Engineer: What surface of the target does the binder cover?

Analyst: The target is a bacterial DNA-binding protein, possibly one domain of it. The site spans helices and adjoining loops in the middle and near the C-terminus of the chain, mixing hydrophobic and charged side chains. Every structure and outcome we discuss is computed, not measured.

Engineer: Here is the target sequence: MADTAKISDLLEALDRLSPRIPVQIDLWSVREIAAYLKRSDAVVRDRIVAIPDFPPAIRLPTASGIGRGQPLWKARDVIAWAENYQERD

The starting binder is this nanobody: DVQLVESGGGLVQPGGSLRLSCAYSGSISSNSIMDWYRQAPGKERELVAGIIRTPKTGADSTNYADSVKGRFTISRDSAKNTVYLQMNSLKPEDTAVYYCNALVFRRGGLQDYWGQGTQVTVSS

The predicted pose of the binder on its target:
């Protein structure tokens, strides 16, 4: 009950936001991660998210509570992870 | 920029061993993802082995395709800017062109670099 209501509130907030959701609150699917990294969905799904220190996925419950949703990641966590690997000038 | 040069390929009998080397130039951090892929004639390129040094722990993490586990070992010598693939107990099915690949984190995105490949042939 409480978990479903809390997650439903989050989903509604995401739906109300414009397509340019602020990154600190954004949740990314494989598609958004791939866009950020400029790689294919397949490379991200099969190689990148399997890296041991990649951020953990969030799998939101469905509105019915049956099954698990597609994996999502906090955008800020993915960005922080990638920046730990970034070459400096 | 980043350049990758593979070496160590050749002709070997079944059961034999080879060590492939991938020398990389340019400014690659030890945190880059370094992979070996292979492509046999008429087949798609497949991941063979990968190595990454995670920034948080500083430790190397490795992964292998099921078909090579226990026979192949990937390693990195950062002082020599080289990644190795030690291939033991070679089988005819291991015959392929082997490619070194680096996934490098850049400001503009994750950049993909490939070597030209080195031929490995396992036959009598």
């Amino acid at each position: 009950m409480a978990d479903t209501a809390k997650i439903s509130d989050l989903l509604e907030a995401l739906d109300r936001l414009s397509p340019r959701i602020p990154v600190q609150i954004d949740l990314w699917s494989v598609r958004e991660i791939a866009a950020y990294l400029k790689r294919s969905d397949a490379v991200v799904r099969d190689r990148i998210v399997a890296i041991p220190d990649f951020p953990p996925a969030i799998r939101l419950p469905t509105a019915s509570g049956i099954g698990r949703g597609q994996p999502l990641w906090k955008a800020r966590d993915v960005i922080a992870w990638a920046e730990n690997y970034q070459e400096r000038d | 920029d980043v350049q990758l040069v593979e070496s160590g390929g050749g002709l070997v009998q079944p059961g034999g061993s080879l060590r492939l080397s991938c020398a990389y130039s340019g400014s690659i951090s030890s945190n880059s993802i370094m992979d070996w892929y292979r492509q046999a004639p008429g087949k798609e390129r497949e991941l063979v082995a990968g190595i990454i040094r995670t920034p948080k722990t500083g430790a190397d993490s490795t992964n292998y395709a099921d078909s090579v586990k226990g026979r192949f070992t990937i390693s990195r010598d950062s002082a020599k800017n080289t990644v190795y693939l030690q291939m033991n107990s070679l089988k005819p099915e291991d015959t392929a062109v082997y490619y070194c690949n680096a996934l490098v984190f850049r400001r503009g995105g994750l950049q993909d670099y490939w070597g030209q490949g080195t031929q490995v042939t396992v036959s009598s």

Numbering runs sequentially along each chain, with no antibody scheme. Each variant is compared with the incumbent, the best design so far. What happens with the binder's aspartate 35 to threonine in CDR1 and arginine 107 to leucine in CDR3?

Analyst: The variant underperforms the starting design in silico. Two charges are removed, but neither design has a reliable binding pose, so contacts cannot explain the result.

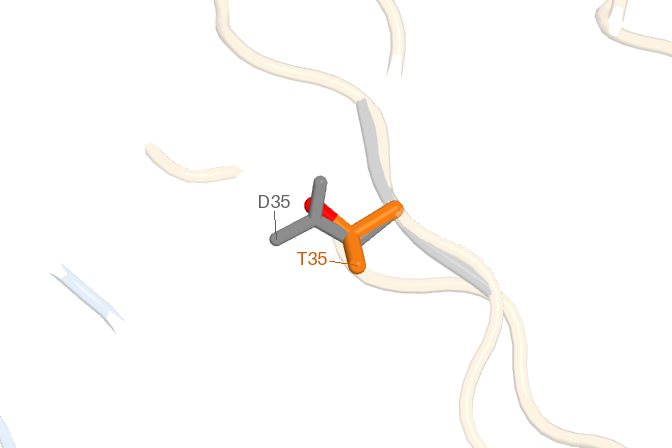
Aspartate 35 to threonine, with the old binder overlaid on the new pose and no target residue near enough to draw; close-ups show old side chains gray, new ones orange and target residues blue. These views use one predicted model apiece and draw its polar contacts as dashes; only those that persist from model to model count as bonds in the text.

Engineer: What about aspartate 35 to glycine with glycine 109 to tyrosine, in CDR3?

Analyst: It ranks worse. One position loses its side chain and the other gains a ring, and the binder's placement remains uncertain.

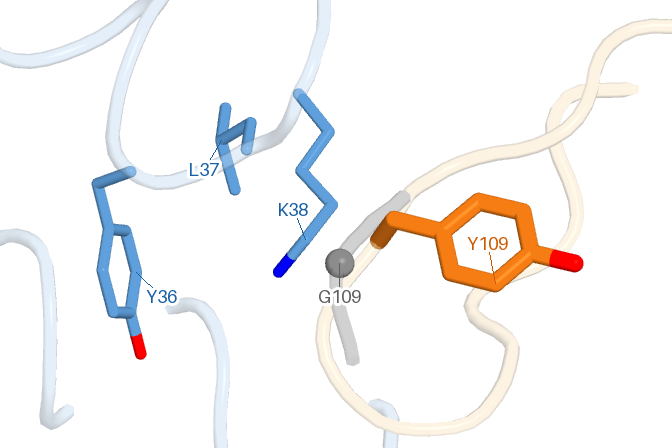
Glycine 109 to tyrosine, with the target's Tyr36, Leu37 and Lys38.

Engineer: And aspartate 35 to glycine with asparagine 31 to alanine, both in CDR1?

Analyst: Predicted binding is weaker. Both mutations remove polar groups, but without a dependable pose I cannot say whether those groups had partners.

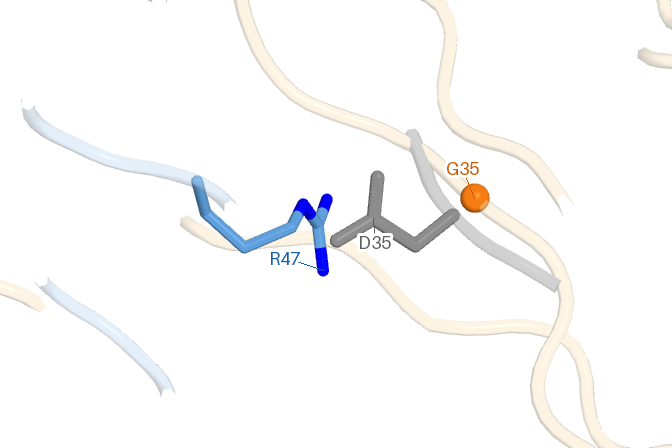
Aspartate 35 to glycine, with the old binder overlaid on the new pose and the target's Arg47 drawn.

Engineer: In CDR3, how do phenylalanine 105 to leucine and leucine 110 to lysine fare?

Analyst: The pair is computed to be unfavorable. It gives up an aromatic ring and puts a charge at a hydrophobic position, though the model offers no trustworthy interface to interpret.

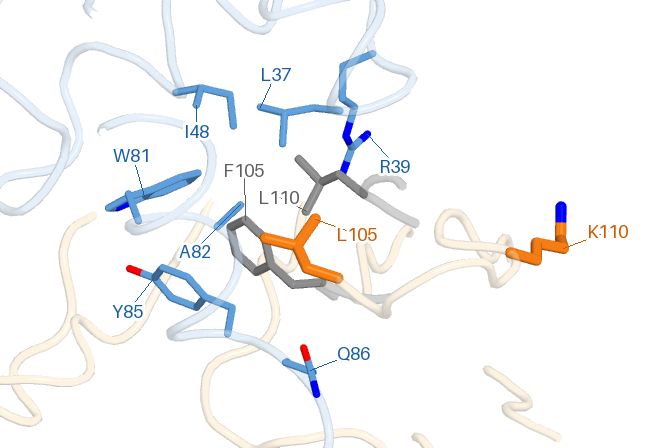
Phenylalanine 105 to leucine and leucine 110 to lysine, with target residues including Leu37, Ile48, Trp81 and Tyr85.

Engineer: Take serine 32 to tyrosine in CDR1, with glycine 109 to glutamine.

Analyst: That underperforms in silico. Both side chains grow, and how the binder docks is still unresolved.

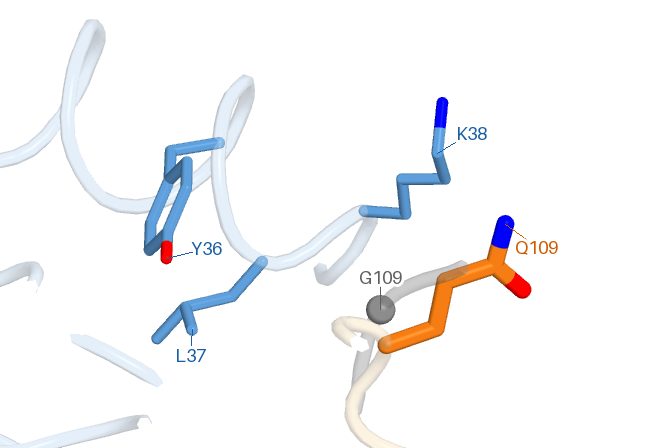
Glycine 109 to glutamine, with the target's Tyr36, Leu37 and Lys38.

Engineer: What of glycine 50 to glutamine in CDR2 and glycine 108 to tryptophan in CDR3?

Analyst: They are predicted to destabilize the complex. Replacing glycines adds bulk and restricts the backbone, but no convincing pose shows whether either matters here.

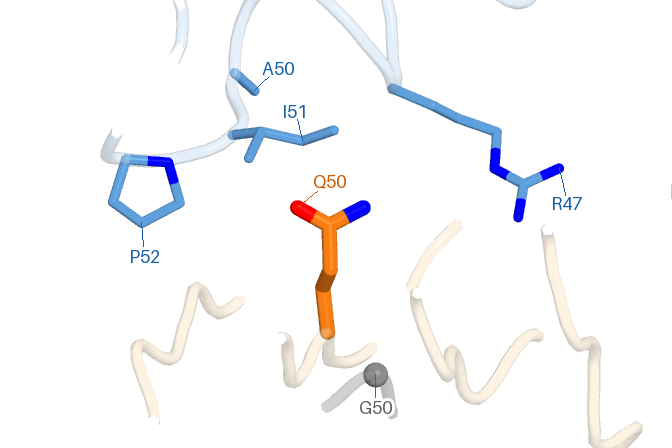
Glycine 50 to glutamine, with the target's Arg47, Ala50, Ile51 and Pro52.

Engineer: And aspartate 35 to asparagine alone?

Analyst: It ranks worse, so the starting design remains the incumbent. The pose is again uncertain, but asparagine keeps roughly the same shape without the charge, which suggests that the charge is useful.

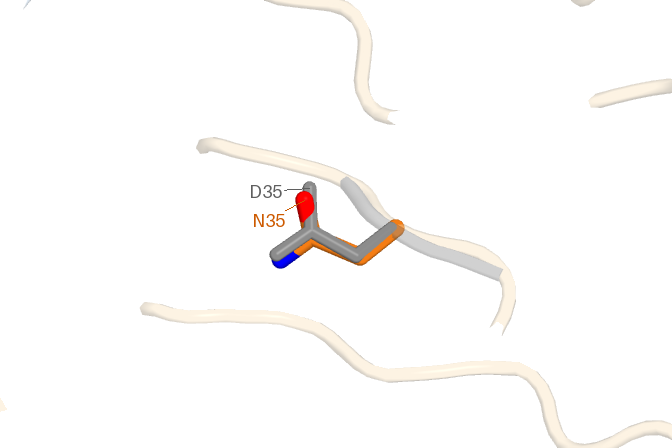
Aspartate 35 to asparagine, with the old binder overlaid on the new pose and no target residue near enough to draw.

Engineer: What does threonine 54 to leucine do in CDR2?

Analyst: Predicted binding is far stronger, and this variant becomes the incumbent. A confident pose now appears, with Leu54 resting against the target's Asp53. A longer nonpolar side chain may help seat CDR2 on that target loop, although this contact alone hardly explains so large a gain.

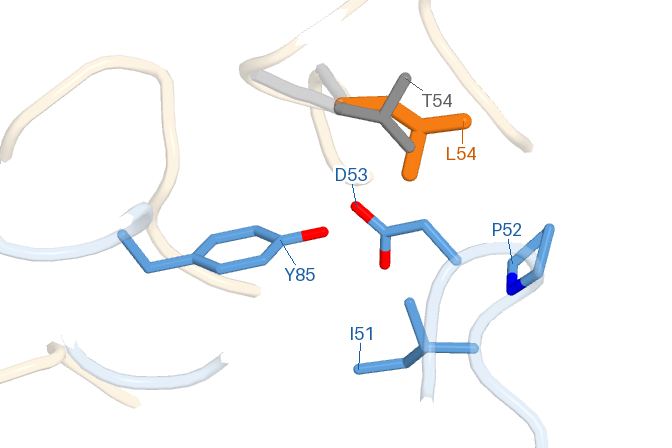
Threonine 54 to leucine, with the target's Ile51, Pro52, Asp53 and Tyr85.

Engineer: With Leu54 in place, what about glycine 109 to glutamate?

Analyst: It ranks far worse. Gly109 only grazes the target's Tyr36 and Leu37, yet with glutamate the pose is no longer reliable. The loop may need glycine's small size or backbone freedom there.

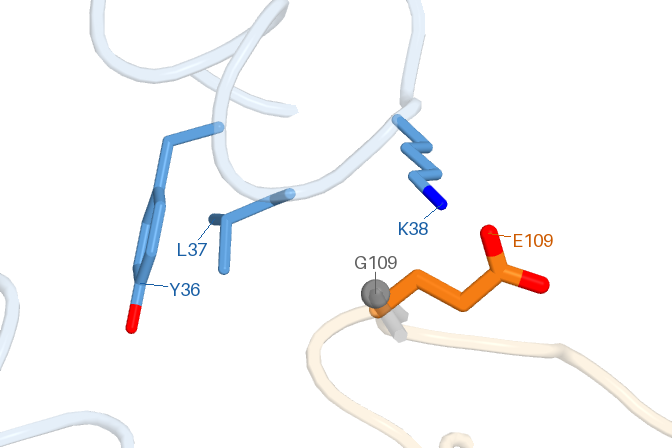
Glycine 109 to glutamate, with the target's Tyr36, Leu37 and Lys38.

Engineer: How about asparagine 31 to histidine with proline 55 to valine, in CDR2?

Analyst: This outperforms the incumbent in silico by a wide margin, and both mutations carry forward. Asn31 lies against the target's Tyr85, while His31 also reaches Arg88. Val55 keeps proline's packing on the target's Asn84 and Tyr85, adds Arg88, and forms a backbone hydrogen bond to Tyr85. The binder's Lys56 gains packing and a backbone hydrogen bond with the target's Asp53.

Histidine offers a flat ring for packing, and replacing proline frees a backbone NH. Either could help, and their contributions cannot be separated.

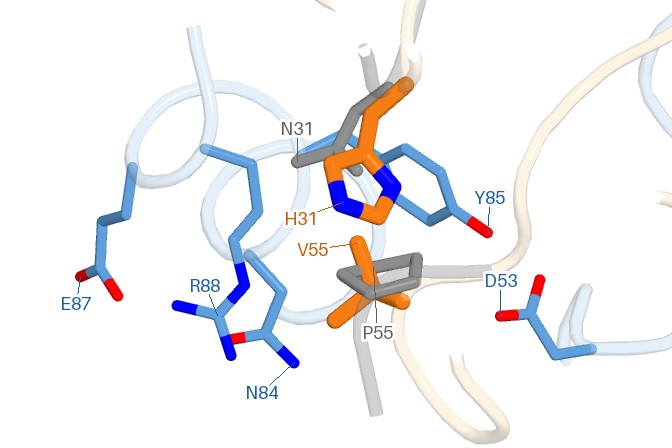
Proline 55 to valine and asparagine 31 to histidine, with target residues including Asp53, Asn84, Tyr85 and Arg88.

Engineer: What about glycine 50 to arginine with phenylalanine 105 to leucine?

Analyst: The combination is computed to be highly unfavorable, and confidence in the pose is lost. In the incumbent, Gly50 just brushes the target's Arg47, while Phe105 nestles against Trp81, Tyr85 and Gln86. Arginine might crowd or repel Arg47, and leucine might fill the aromatic patch less well. Neither mutation is tested alone.

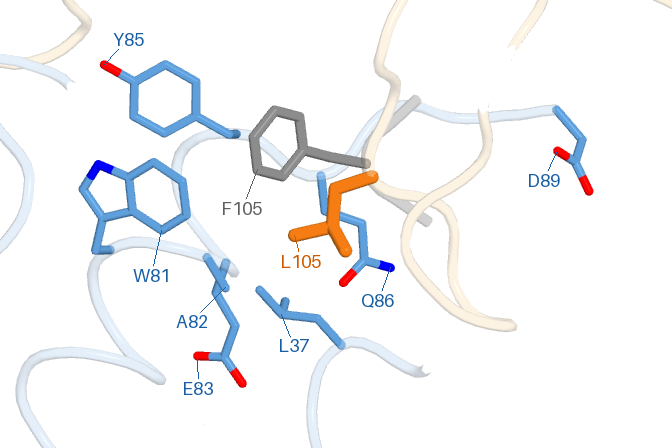
Phenylalanine 105 to leucine, with target residues including Trp81, Tyr85 and Gln86.

Engineer: And glycine 109 to serine?

Analyst: Predicted binding is much weaker. Ser109 packs against the target's Lys38, in place of glycine's light contact with Tyr36 and Leu37. The binder's Gly108 loses its backbone hydrogen bond to Lys38, and the target's Gln86 loses both Phe105's packing and Arg106's backbone hydrogen bond. The binder's Ser29, Ser32 and Val104 pick up the target's Glu87, apparently without compensating. Even a small side chain seems to disturb CDR3.

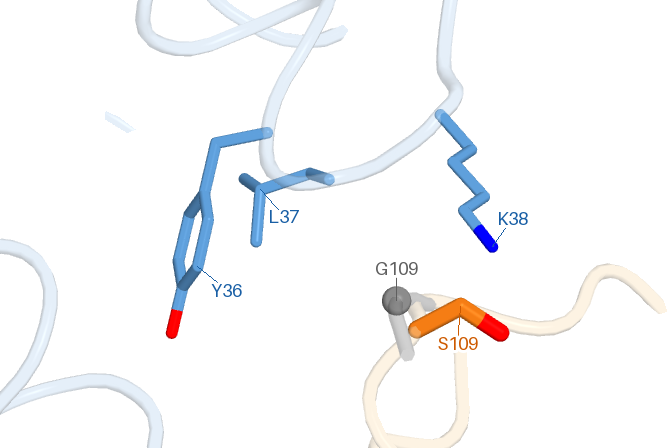
Glycine 109 to serine, with the target's Tyr36, Leu37 and Lys38.

Engineer: Suppose we take leucine 54 to threonine and valine 55 to isoleucine.

Analyst: That is predicted to destabilize the complex. Leu54 covers the target's Pro52 and Asp53, but threonine reaches only Asp53. Ile55 keeps the contacts with Asn84 and Tyr85 and adds a backbone hydrogen bond to Asp53, but loses Arg88. The binder's Ser29 and Phe105 gain hydrogen bonds to the target's Glu87, while Gly108 loses its bond to Lys38. The result fits the earlier preference for leucine at 54, though isoleucine may contribute.

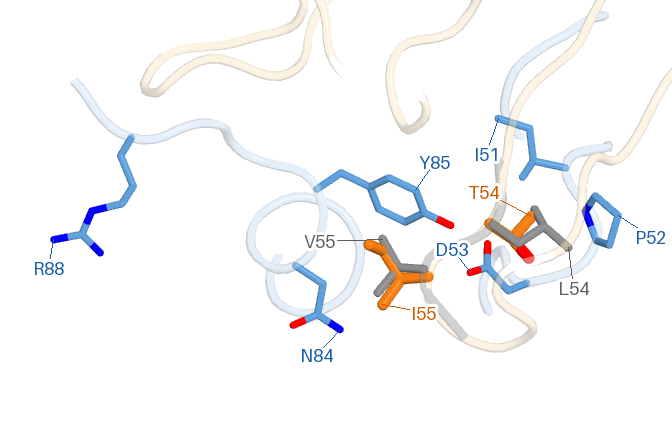
Valine 55 to isoleucine and leucine 54 to threonine, with target residues including Pro52, Asp53, Tyr85 and Arg88.

Engineer: What does serine 29 to tyrosine do in CDR1?

Analyst: It ranks about level with the incumbent and is not carried forward. Ser29 touches the target's Asp89, whereas tyrosine lies across Tyr85, Gln86 and Glu87. The ring seems to trade one set of contacts for another without net benefit.

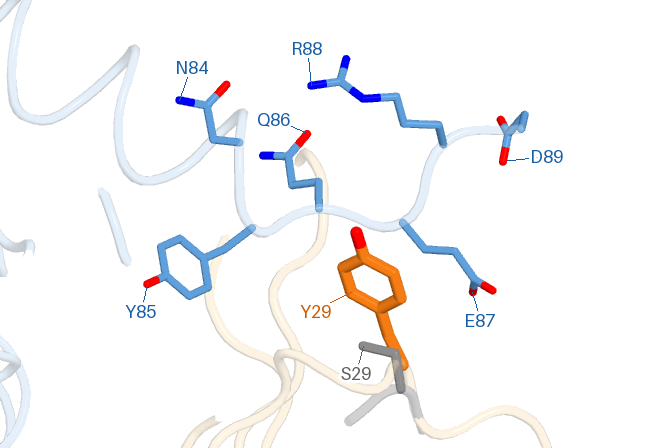
Serine 29 to tyrosine, with target residues including Tyr85, Gln86, Glu87 and Asp89.

Engineer: And glycine 109 to tyrosine on its own?

Analyst: It underperforms in silico. Tyr109 packs against the target's Leu37 and Lys38, more contact than glycine makes. As with serine, though, the binder gains contacts with Glu87 while losing the packing on Gln86 and the backbone hydrogen bonds to Gln86 and Lys38. Since small, charged and aromatic replacements all fall short, I infer that glycine's backbone freedom matters.

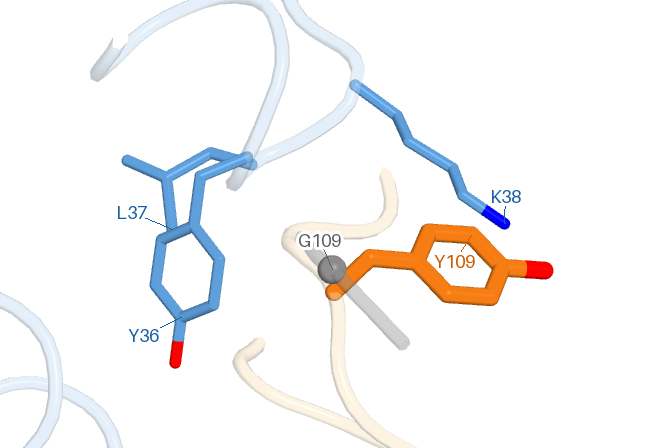
Glycine 109 to tyrosine, with the target's Tyr36, Leu37 and Lys38.

Engineer: What about leucine 103 to methionine with aspartate 112 to glutamate, both in CDR3?

Analyst: The pair is predicted to stabilize the complex and gives us a new incumbent. Leu103 only skims the target's Arg39, Val43 and Ile48, while Met103 settles against Val43. Glu112 keeps aspartate's salt bridge to Arg39 but no longer packs against it. Flexible methionine may fit the hydrophobic surface better, or the longer acid may ease the salt bridge's geometry. The pair does not tell us which.

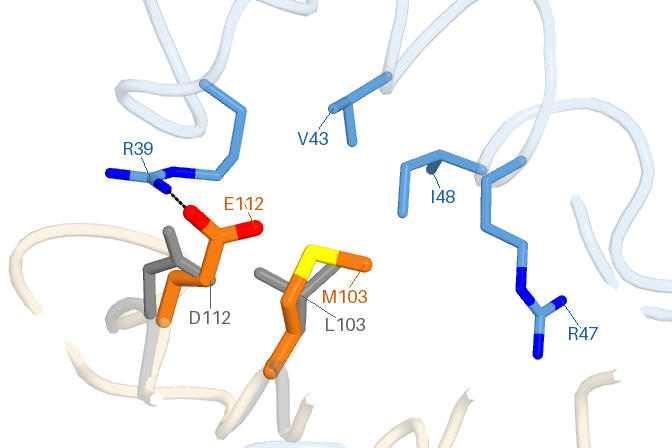
Leucine 103 to methionine and aspartate 112 to glutamate, with the target's Arg39, Val43, Arg47 and Ile48.

Engineer: Which design is best overall?

Analyst: That one, which ranks far better than the start and has a confidently predicted interface. It carries His31, Leu54, Val55, Met103 and Glu112, and its sequence is: DVQLVESGGGLVQPGGSLRLSCAYSGSISSHSIMDWYRQAPGKERELVAGIIRLVKTGADSTNYADSVKGRFTISRDSAKNTVYLQMNSLKPEDTAVYYCNAMVFRRGGLQEYWGQGTQVTVSS

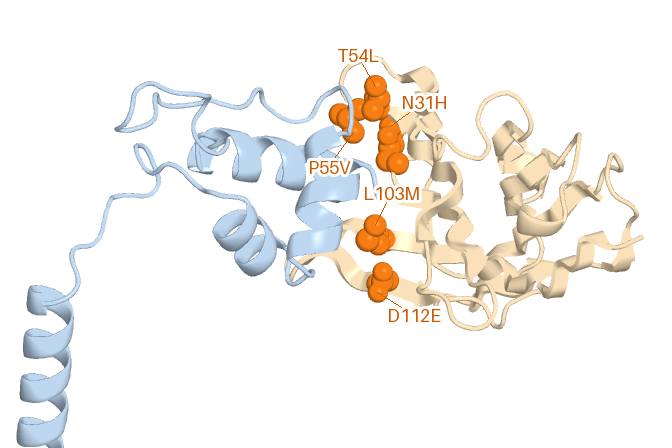
The final complex, with the target pale blue, the binder pale orange and side chains that differ from the start as orange spheres.

Engineer: So what does this target want from a binder?

Analyst: The predictions favor hydrophobic packing supported by backbone hydrogen bonds and acidic partners for the target's Arg39 and Arg47. The clearest single gain is leucine at binder position 54, against the target's Pro52 and Asp53. His31 and Val55 are favored together around the target's Tyr85 and Arg88, as are Met103 on Val43 and Glu112 opposite Arg39.

Among the unchanged binder residues, Asp35 forms a salt bridge with Arg47, which may explain why every variant neutralizing it ranks worse. Phe105 supplies an aromatic ring against the target's Trp81 and Tyr85, and Leu110 packs on Arg39 and Ile48, though both are only mutated in pairs. The binder's Arg106, Gly108 and Leu110 hold CDR3 through backbone hydrogen bonds to the target's Gln86, Lys38, Leu37 and Arg39.

The predictions argue against replacing the binder's Gly109, removing the charge at 35 and, less certainly, adding bulk at 50. Position 29 tolerates serine or tyrosine. Extra contacts are not favored when they come at the expense of CDR3's backbone hydrogen bonds.